Reading an antibody interface with a rhodanese domain-containing protein

The starting design is an antibody Fv whose heavy and light chains both rest on a rhodanese domain-containing protein from Nitrosopumilales, at a site made mostly of loops.

Target sequence: MKNSDTSFGLNESQLYDLIQHDGNLVICDLRKKEDFAKGHIKKSILVQYTEENLLDIPKLSKVVLISKDEEQSKKMSITLHSHNIDAYYLIGGIKNWSKGLYYTNISYVGTGYL

Starting design: VH: QVQLQESGPGLVKPSETLSLTCTVSGFPVSLDDWHWVRQAPGKGLEWLGVIELQGATDYNTPFTSRLTISVDTSKNQFSLKLSSVTAADTAVYYCAREDNSGNMHWGQGTLVTVSS VL: EIVLTQSPDFQSVTPKEKVTITCRASQSVERDLHWYQQKPDQSPKLLIKHASQSVSGIPSRFSGSGSGTDFTLTINSLEAEDAATYYCQQDFNIPWTFGQGTKLEIK

The two are predicted to dock like this:
Amino acid sequence: MKNSDTSFGLNESQLYDLIQHDGNLVICDLRKKEDFAKGHIKKSILVQYTEENLLDIPKLSKVVLISKDEEQSKKMSITLHSHNIDAYYLIGGIKNWSKGLYYTNISYVGTGYL
Amino acid sequence: QVQLQESGPGLVKPSETLSLTCTVSGFPVSLDDWHWVRQAPGKGLEWLGVIELQGATDYNTPFTSRLTISVDTSKNQFSLKLSSVTAADTAVYYCAREDNSGNMHWGQGTLVTVSS
Amino acid sequence: EIVLTQSPDFQSVTPKEKVTITCRASQSVERDLHWYQQKPDQSPKLLIKHASQSVSGIPSRFSGSGSGTDFTLTINSLEAEDAATYYCQQDFNIPWTFGQGTKLEIK
């Protein structure tokens, strides 16, 4: 039986609208530093993927999780909701993102925090 | 109130390195995205690059080999270094803060002239 | 690189009239198009963000519209202090780019 709870999933247009309207949005990229450097969603932060690190994210109103495909981020969004964090994931992951990417020098990419 | 102030030499000789500092007061430099933009006299605005929240940098294509943007959290400053300058690099240089809502807050600008 | 082309390059307008300035992007920038005002010897000032969103402290006579490739800045009932150069700017992709500017003068 598949858990298809799309209440935690955001499609591309929904995430794009949140980026433009929600000043309390935190976009957490769960991928490796190298992947983040080669292209990431604007205003996203790199967060080392562990449950403890994601539970330490500041108490902001809304968190969106990004992984290469949706599997890792969907699983983590469910876990964070069980801890009363308003967490969502991008349906299809970043590989399906078409709304622009930022590139960076890998030597300056830090670990996640806010 | 957050304020940004550019500082550095107003005159730089050709082939040398242009070095500017933006001093930030009223907000931690570690928490937002920080930009450099320039404007040659009588010309339009040209984006140079950004240093993002976690220290990631993105540079405009013509500058990738000559531009370095860095942050110094202990002095609450971020900096621009542009190597091998020519007269074409004469411009007013602005530093700017991009907050999480997409608002931009600009310094007053500083003119840098590249001349022998 | 995304090229932004503004029209017109220059416009002389009577106070109280409606002014429109257009910006066309060489490819879709969705709504990641912003408008700036720059007066002589001043830094740029953000007027409209994300194509049509208001900015705190900006008079309501300034409005923006459009998405994708075609955008418009509208000034309803022009005031004398609106004489300035206006730029569109996109942040959809790195690098950020600005339009060439539209200089607005009062008759």
């Amino acid at each position: 039986m598949k858990n298809s709870d799309t209440s935690f999933g955001l499609n591309e247009s929904q995430l794009y609208d949140l980026i433009q309207h929600d000043g309390n949005l935190v976009i957490c990229d769960l991928r490796k530093k190298e992947d983040f450097a080669k292209g990431h969603i604007k205003k996203s932060i790199l967060v080392q993927y562990t449950e403890e690190n994601l539970l330490d994210i500041p108490k902001l109103s809304k968190v969106v999780l990004i992984s290469k495909d949706e599997e890792q981020s969907k699983k983590m969004s469910i876990t964070l909701h069980s801890h009363n964090i308003d967490a969502y994931y991008l349906i299809g992951g970043i590989k399906n993102w078409s709304k622009g990417l930022y590139y960076t020098n890998i030597s300056y990419v830090g670990t996640g925090y806010l | 109130q957050v304020q940004l102030q550019e500082s550095g030499p107003g005159l730089v000789k050709p082939s040398e390195t242009l070095s500017l500092t933006c001093t930030v007061s009223g907000f931690p430099v570690s928490l937002d995205d920080w930009h450099w933009v320039r404007q040659a006299p009588g010309k339009g605005l040209e984006w140079l690059g950004v240093i993002e929240l976690q220290g990631a940098t993105d540079y405009n294509t013509p500058f990738t080999s000559r531009l370095t943007i860095s942050v110094d959290t202990s002095k609450n400053q971020f900096s621009l270094k542009l190597s091998s300058v020519t007269a074409a690099d004469t411009a007013v240089y602005y530093c700017a803060r991009e907050d999480n809502s997409g608002n931009m807050h600009w310094g007053q600008g500083t003119l840098v002239t590249v001349s022998s | 690189e995304i090229v932004l082309t503004q029209s017109p390059d220059f416009q002389s307008v009577t106070p109280k009239e409606k002014v429109t300035i257009t910006c066309r992007a060489s490819q879709s920038v969705e709504r990641d198009l912003h408008w700036y005002q720059q007066k002589p010897d001043q830094s740029p000032k953000l007027l409209i963000k994300h194509a049509s969103q208001s900015v705190s402290g900006i008079p309501s006579r300034f409005s923006g519209s459009g998405s994708g490739t075609d955008f418009t800045l509208t000034i309803n009932s022009l005031e004398a202090e609106d004489a300035a150069t206006y730029y569109c700017q996109q942040d959809f992709n790195i690098p950020w780019t600005f339009g060439q500017g539209t200089k607005l003068e009062i008759k």

Residues are numbered sequentially along each chain. The light chain covers target Tyr16, Gln20 and Tyr102 and sets acidic side chains against target Lys42 and Lys99. The heavy chain meets target His40, Lys43, Ile45 and Thr104. All structures and outcomes here come from computer prediction, not from an assay. Each design is compared with the parent sequence, the best so far.

Would you keep or drop heavy Gly55 to Leu with heavy Gly102 to Ser? Keep it; predicted binding improves. Heavy Leu55 extends a faint contact with target Tyr108 toward Tyr113 and Leu114, while heavy Ser102 brushes target Lys43 where glycine had no steady partner. Such marginal contacts do not reveal which substitution helps. Both enter the parent sequence.

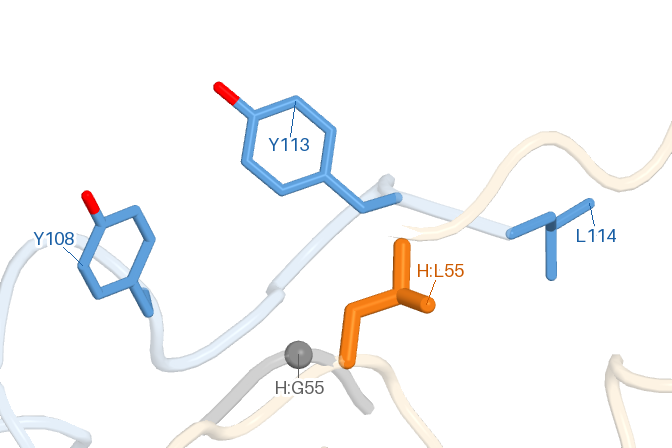
Heavy Gly55 to Leu, with the old residue gray, the new one orange, and target Tyr108, Tyr113 and Leu114 blue. Only one of the repeated predictions is pictured each time, with dashes for its possible hydrogen bonds; the text goes by what most predictions agree on, which may be fewer bonds.

Do heavy Tyr59 to Asp, light Asp32 to Glu and light Ile94 to Tyr make a weaker binder? Yes, far weaker in the prediction, which finds no reliable pose. In the parent sequence, heavy Tyr59 lies against target Tyr108 and light Ile94 against target Tyr102. Light Asp32 hydrogen-bonds to target Tyr16 and Gln20 and pairs with Lys42. Glutamate may be too long for that network, but any of the substitutions could be responsible.

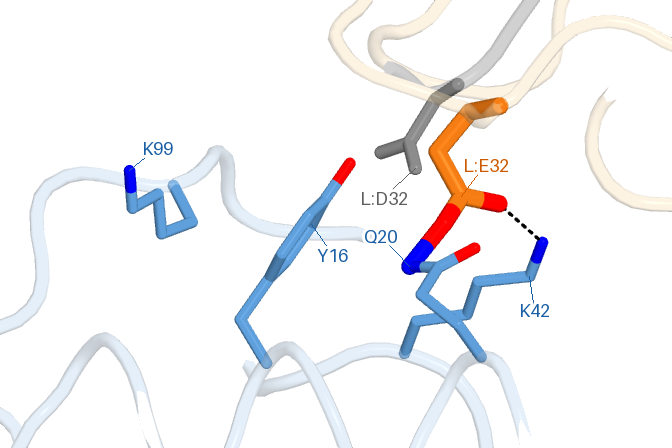
Light Asp32 to Glu, with target Tyr16, Gln20, Lys42 and Lys99.

What do heavy Leu55 to Gly and heavy Ser101 to Asn do to the strength of the complex? Nothing notable is predicted. Heavy Gly55 trades leucine's glancing contacts for a backbone hydrogen bond with target Gly112. Heavy Asn101 bonds to the backbone of target Gly23, which the shorter serine only grazed. The parent sequence stays.

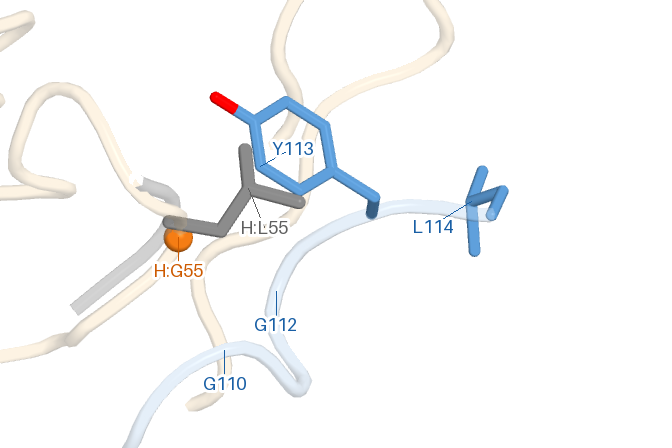
Heavy Leu55 to Gly, with target Gly110, Gly112, Tyr113 and Leu114.

What is your verdict on heavy Leu55 to Gly, Asp58 to Lys, Asn100 to Arg and Ser101 to Asn: tighter, looser or the same? Tighter, as modelled, and all four are carried forward. Heavy Lys58 gives up aspartate's hydrogen bond to target Thr104, reaching His40 and lying along Tyr102. Heavy Arg100 rests on target Gly23, where asparagine bonded to the backbone. Heavy Gly55 and Asn101 again bond to the target backbone. That pair was neutral alone, so the gain probably involves heavy position 58, 100 or both.

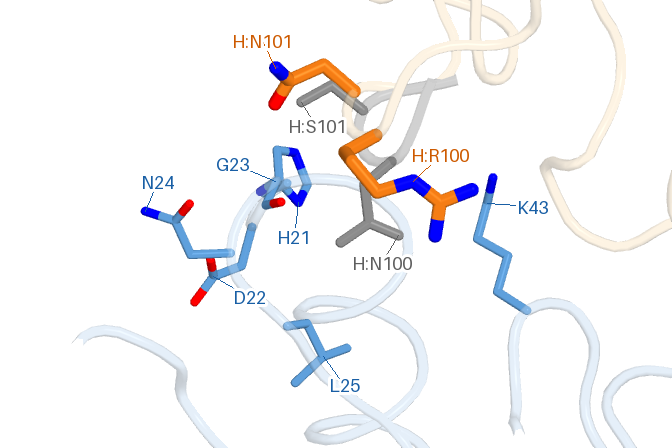
Heavy Asn100 to Arg and Ser101 to Asn, with target His21 through Leu25 and Lys43.

Can you explain what heavy Lys58 to Ser and light Asp32 to Val do to binding? They greatly impair predicted binding. Light Val32 still touches target Tyr16 but can neither hydrogen-bond to it nor form a salt bridge with Lys42, and nearby light-chain contacts also lapse. Heavy Ser58 leaves target His40 and Tyr102 for the backbone of Tyr103. The missing charge pair is a plausible cause, though it is not tested alone.

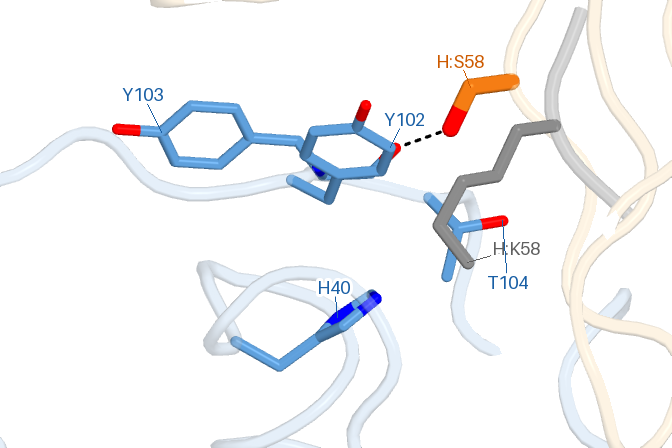
Heavy Lys58 to Ser, with target His40, Tyr102, Tyr103 and Thr104.

Would you keep or drop heavy Ser30 to Met, Glu52 to Ile and Gln54 to Phe with light Trp96 to Tyr? Drop it; predicted binding suffers badly, and the placement becomes uncertain. Previously, heavy Ser30 bonded through its backbone to target Tyr113, heavy Glu52 skimmed target Tyr102 and Tyr113, heavy Gln54 lay on target Ile45, and light Trp96 hydrogen-bonded to target Tyr102. Replacing polar groups with greasy ones may hurt, as may losing the tryptophan.

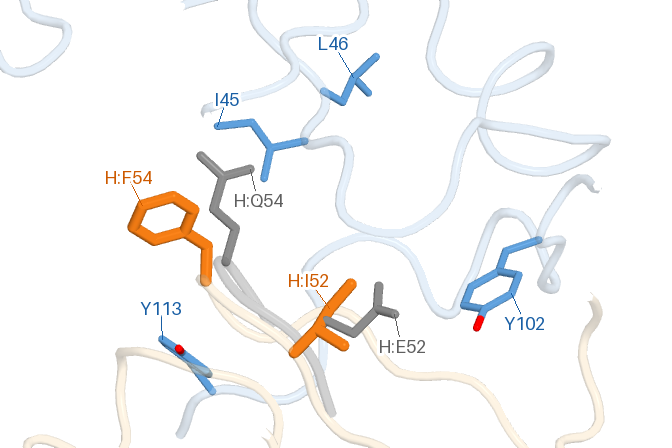
Heavy Gln54 to Phe and Glu52 to Ile, overlaid on the parent pose with target Ile45, Leu46, Tyr102 and Tyr113.

Might heavy Ser30 to Gly, light Asp91 to Ser and light Ile94 to Tyr weaken the binder? Yes, it is predicted to be much weaker, with no dependable pose. Serine cannot reproduce the salt bridge from light Asp91 to target Lys42, and tyrosine may crowd the spot where light Ile94 meets target Tyr102. Heavy Ser30 bonded through its backbone, which glycine could in principle still do.

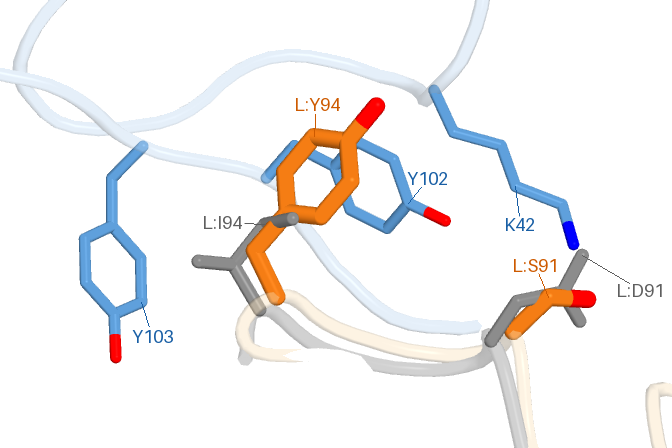
Light Asp91 to Ser and Ile94 to Tyr, overlaid on the parent pose with target Lys42, Tyr102 and Tyr103.

How do heavy Thr57 to Val and light Arg31 to Ser affect the strength of the complex? Its computed strength hardly moves, so neither is retained. Heavy Val57 keeps a backbone hydrogen bond to target Thr104 and now leans on Tyr108 instead of bonding to it. Light Ser31 preserves arginine's packing and backbone bond with target Tyr16. Contacts made through the backbone may explain this tolerance.

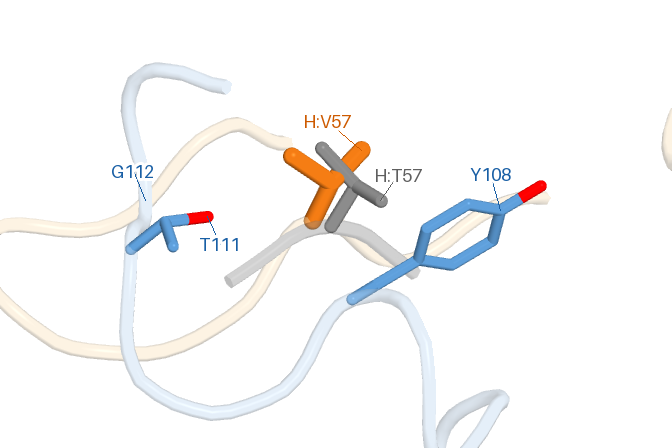
Heavy Thr57 to Val, with target Tyr108, Thr111 and Gly112.

Is binding tighter, looser or the same with heavy Glu52 to Asp and heavy Ser102 to Asn? Far looser, by prediction, and no convincing pose emerges. Heavy Glu52 only grazed target Tyr102 and Tyr113, as heavy Ser102 did target Lys43. These contacts do not explain so large a loss.

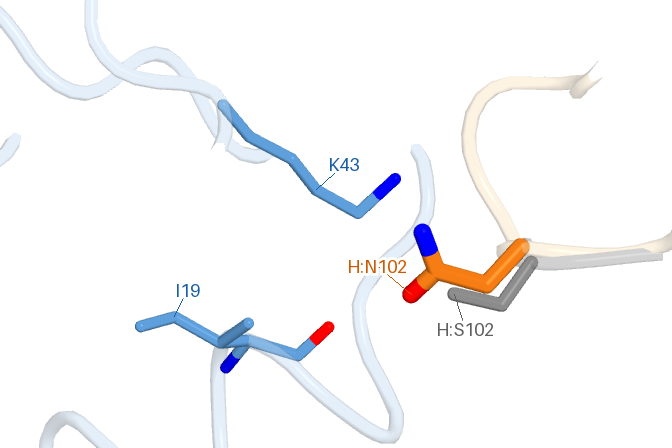
Heavy Ser102 to Asn, overlaid on the parent pose with target Ile19 and Lys43.

What happens to binding with heavy Glu98 to Ile and light Phe92 to Lys? It is severely impaired in the model, which cannot place the antibody reliably. Isoleucine removes the acid that paired with target Lys43. Lysine replaces a ring lying on target Lys99 and Gly100 with a positive charge. Both substitutions seem ill suited to a lysine-rich surface.

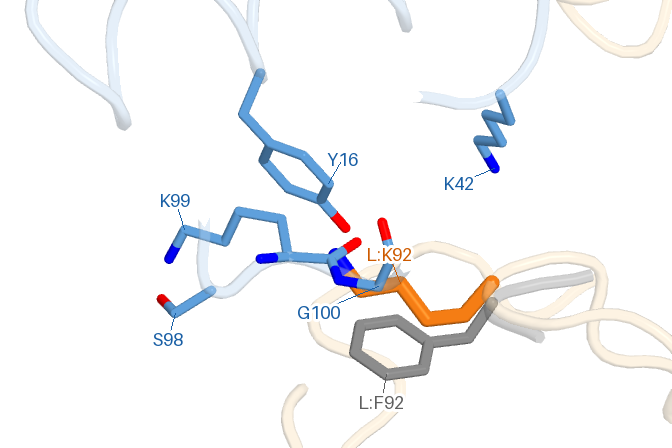
Light Phe92 to Lys, overlaid on the parent pose with target Tyr16, Lys42, Lys99 and Gly100.

Would you keep or drop light Phe92 to Val with light Ile94 to Leu? Drop it; expected binding falls steeply, leaving no trustworthy pose. Both positions stay hydrophobic, so shape probably matters. Valine offers less surface than the ring that covered target Lys99 and Gly100, and leucine branches differently from the isoleucine that met target Tyr102.

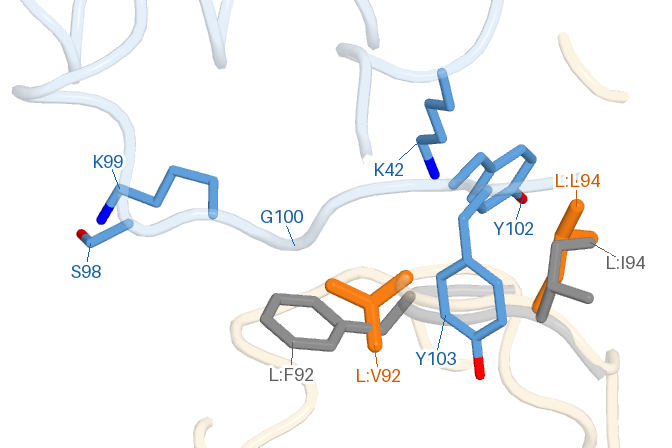
Light Phe92 to Val and Ile94 to Leu, overlaid on the parent pose with target Lys99, Gly100, Tyr102 and Tyr103.

Could you tell me whether heavy Gly55 to Arg and heavy Ser102 to Ala make a weaker binder? Not weaker, just about equivalent in the prediction. Heavy Arg55 stretches along target Lys43, Ser44 and Ile45, and its backbone bonds to target Gly110 instead of Thr111 and Gly112. Heavy Ala102 loses serine's faint touch on target Lys43. The added contacts bring no net gain, and the parent sequence stands.

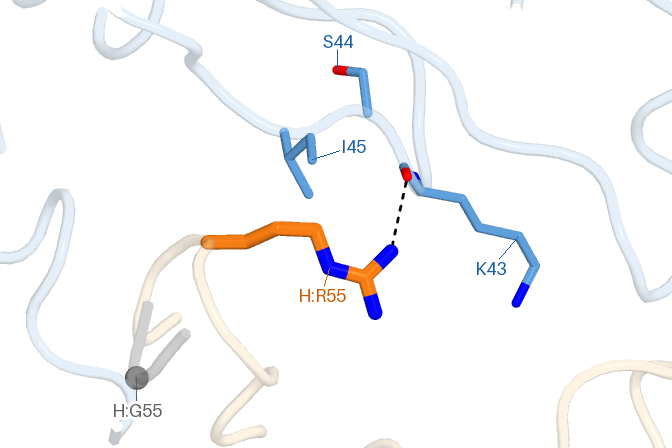
Heavy Gly55 to Arg, with the parent overlaid on the new pose beside target Lys43, Ser44 and Ile45.

What do light Arg31 to Lys and light Asp91 to Glu do to the strength of the complex? They weaken it greatly, as computed, despite conserving both charges. Light Lys31 keeps its backbone bond to target Tyr16 but loses the packing. Light Glu91 keeps the salt bridge to target Lys42 but loses its backbone bond to that residue. Since light position 31 tolerated serine, the longer acid is the likelier cause.

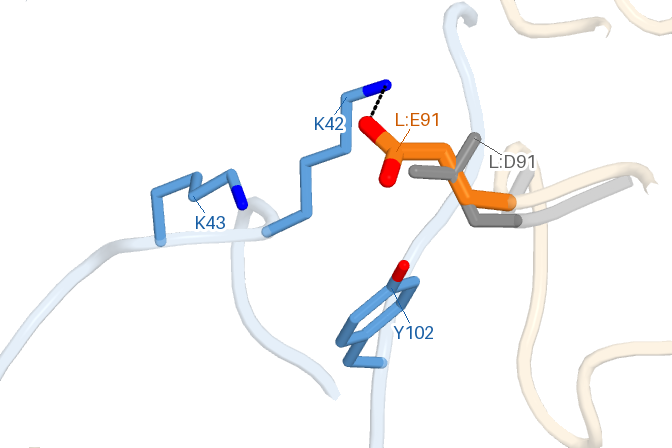
Light Asp91 to Glu, with target Lys42, Lys43 and Tyr102.

What is the verdict on heavy Lys58 to Gly, light Val29 to Ile and light Phe92 to Trp: tighter, looser or the same? Tighter, by prediction, making this the parent sequence. Light Trp92 offers a broader ring to target Lys99 and Gly100, while light Ile29, like valine, only brushes target Tyr16. Heavy Gly58 gives up target His40 and Tyr102, and the pose shifts. Heavy Glu52 now bonds to target His40 and heavy Gln54 engages target Leu46, though some contacts elsewhere disappear. The larger ring or the room left by lysine could help, but neither is isolated.

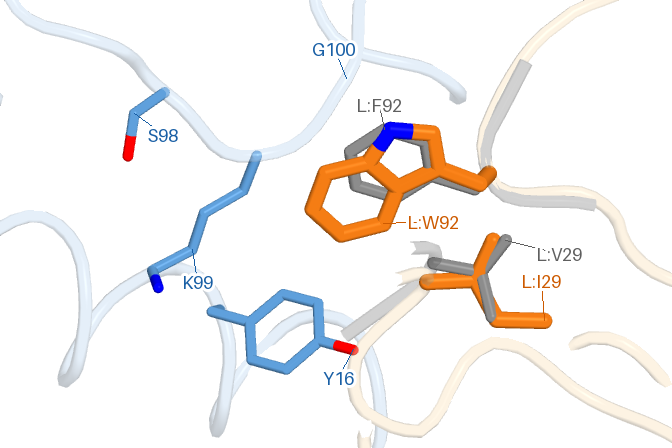
Light Phe92 to Trp and Val29 to Ile, with target Tyr16, Ser98, Lys99 and Gly100.

Can you explain what heavy Leu31 to Phe, heavy Leu53 to Glu, light Arg31 to Lys and light Ile94 to Leu do to binding? They leave predicted binding about unchanged and are not adopted. Heavy Phe31 loses a faint contact with target Leu114, heavy Glu53 merely skims target Ile45 where leucine packed, and light Lys31 lacks arginine's links to target Asp17 and Gln20. Light Leu94 still rests on target Tyr102. The tolerance of both light substitutions here suggests that their earlier partners, light Glu91 and Val92, caused those losses, although the parent sequence has since changed.

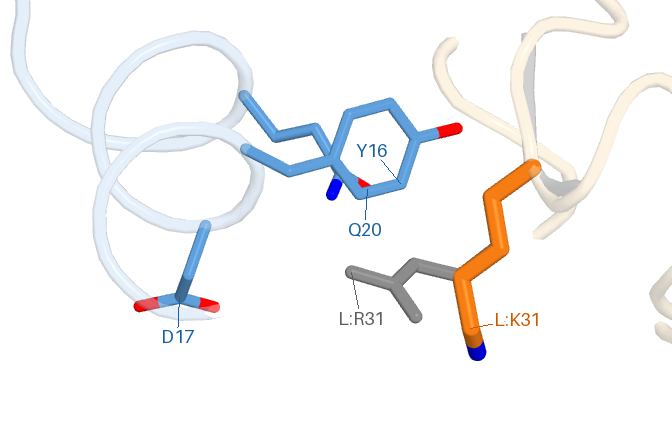
Light Arg31 to Lys, with target Tyr16, Asp17 and Gln20.

Would you keep or drop heavy Glu52 to Ser, Thr57 to Pro, Glu98 to Arg and Asn101 to Ser? Drop it; modelled binding suffers heavily, and the pose is unresolved. Arginine puts a positive charge where glutamate paired with target Lys43. Proline lacks a backbone NH and may disrupt threonine's bonding to target Asn105. The serines may fall short of target His40 and Gly23, which heavy Glu52 and Asn101 reached. Their separate effects remain unknown.

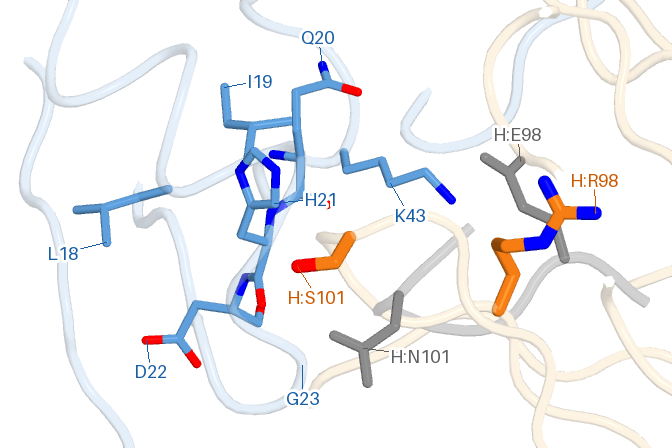
Heavy Asn101 to Ser and Glu98 to Arg, overlaid on the parent pose with target Leu18 through Gly23 and Lys43.

The best design overall carries heavy Asp58 to Gly, Asn100 to Arg, Ser101 to Asn and Gly102 to Ser, with light Val29 to Ile and Phe92 to Trp. It is predicted to bind far better than the start, with a confidently modelled interface.

Final design: VH: QVQLQESGPGLVKPSETLSLTCTVSGFPVSLDDWHWVRQAPGKGLEWLGVIELQGATGYNTPFTSRLTISVDTSKNQFSLKLSSVTAADTAVYYCAREDRNSNMHWGQGTLVTVSS VL: EIVLTQSPDFQSVTPKEKVTITCRASQSIERDLHWYQQKPDQSPKLLIKHASQSVSGIPSRFSGSGSGTDFTLTINSLEAEDAATYYCQQDWNIPWTFGQGTKLEIK

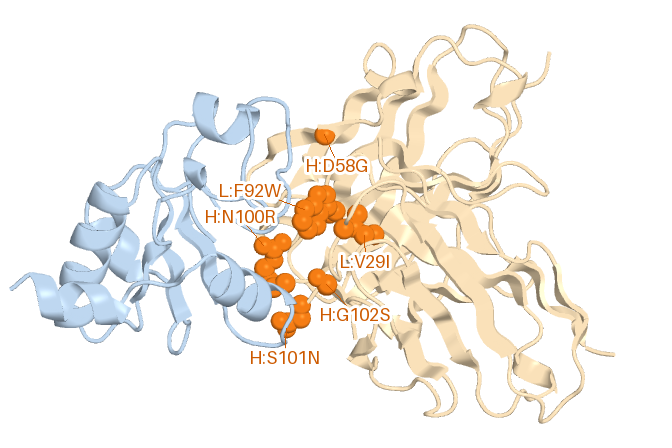
The final complex, with the target pale blue, the binder pale orange, and side chains that differ from the start as orange spheres.

The predictions favor acids facing this target's lysines: light Asp32 and Asp91 at target Lys42, heavy Glu98 at target Lys43, and light Glu30, which is never varied, at target Lys99. They also favor a large aromatic at light 92 over target Lys99 and Gly100, and isoleucine or leucine at light 94 beside light Trp96 at target Tyr102. In the best design, heavy Glu52 reaches target His40, and polar side chains at heavy 100 to 102 bond to target Gly23 and Lys43. Heavy 55 and light 31 accept varied side chains.

The computed results argue against removing or reversing the charges facing target Lys42 and Lys43, lengthening the light-chain aspartates, replacing heavy Glu52, losing the ring at light 92, or placing tyrosine at light 94. Because every design combines substitutions, each of these preferences is an inference.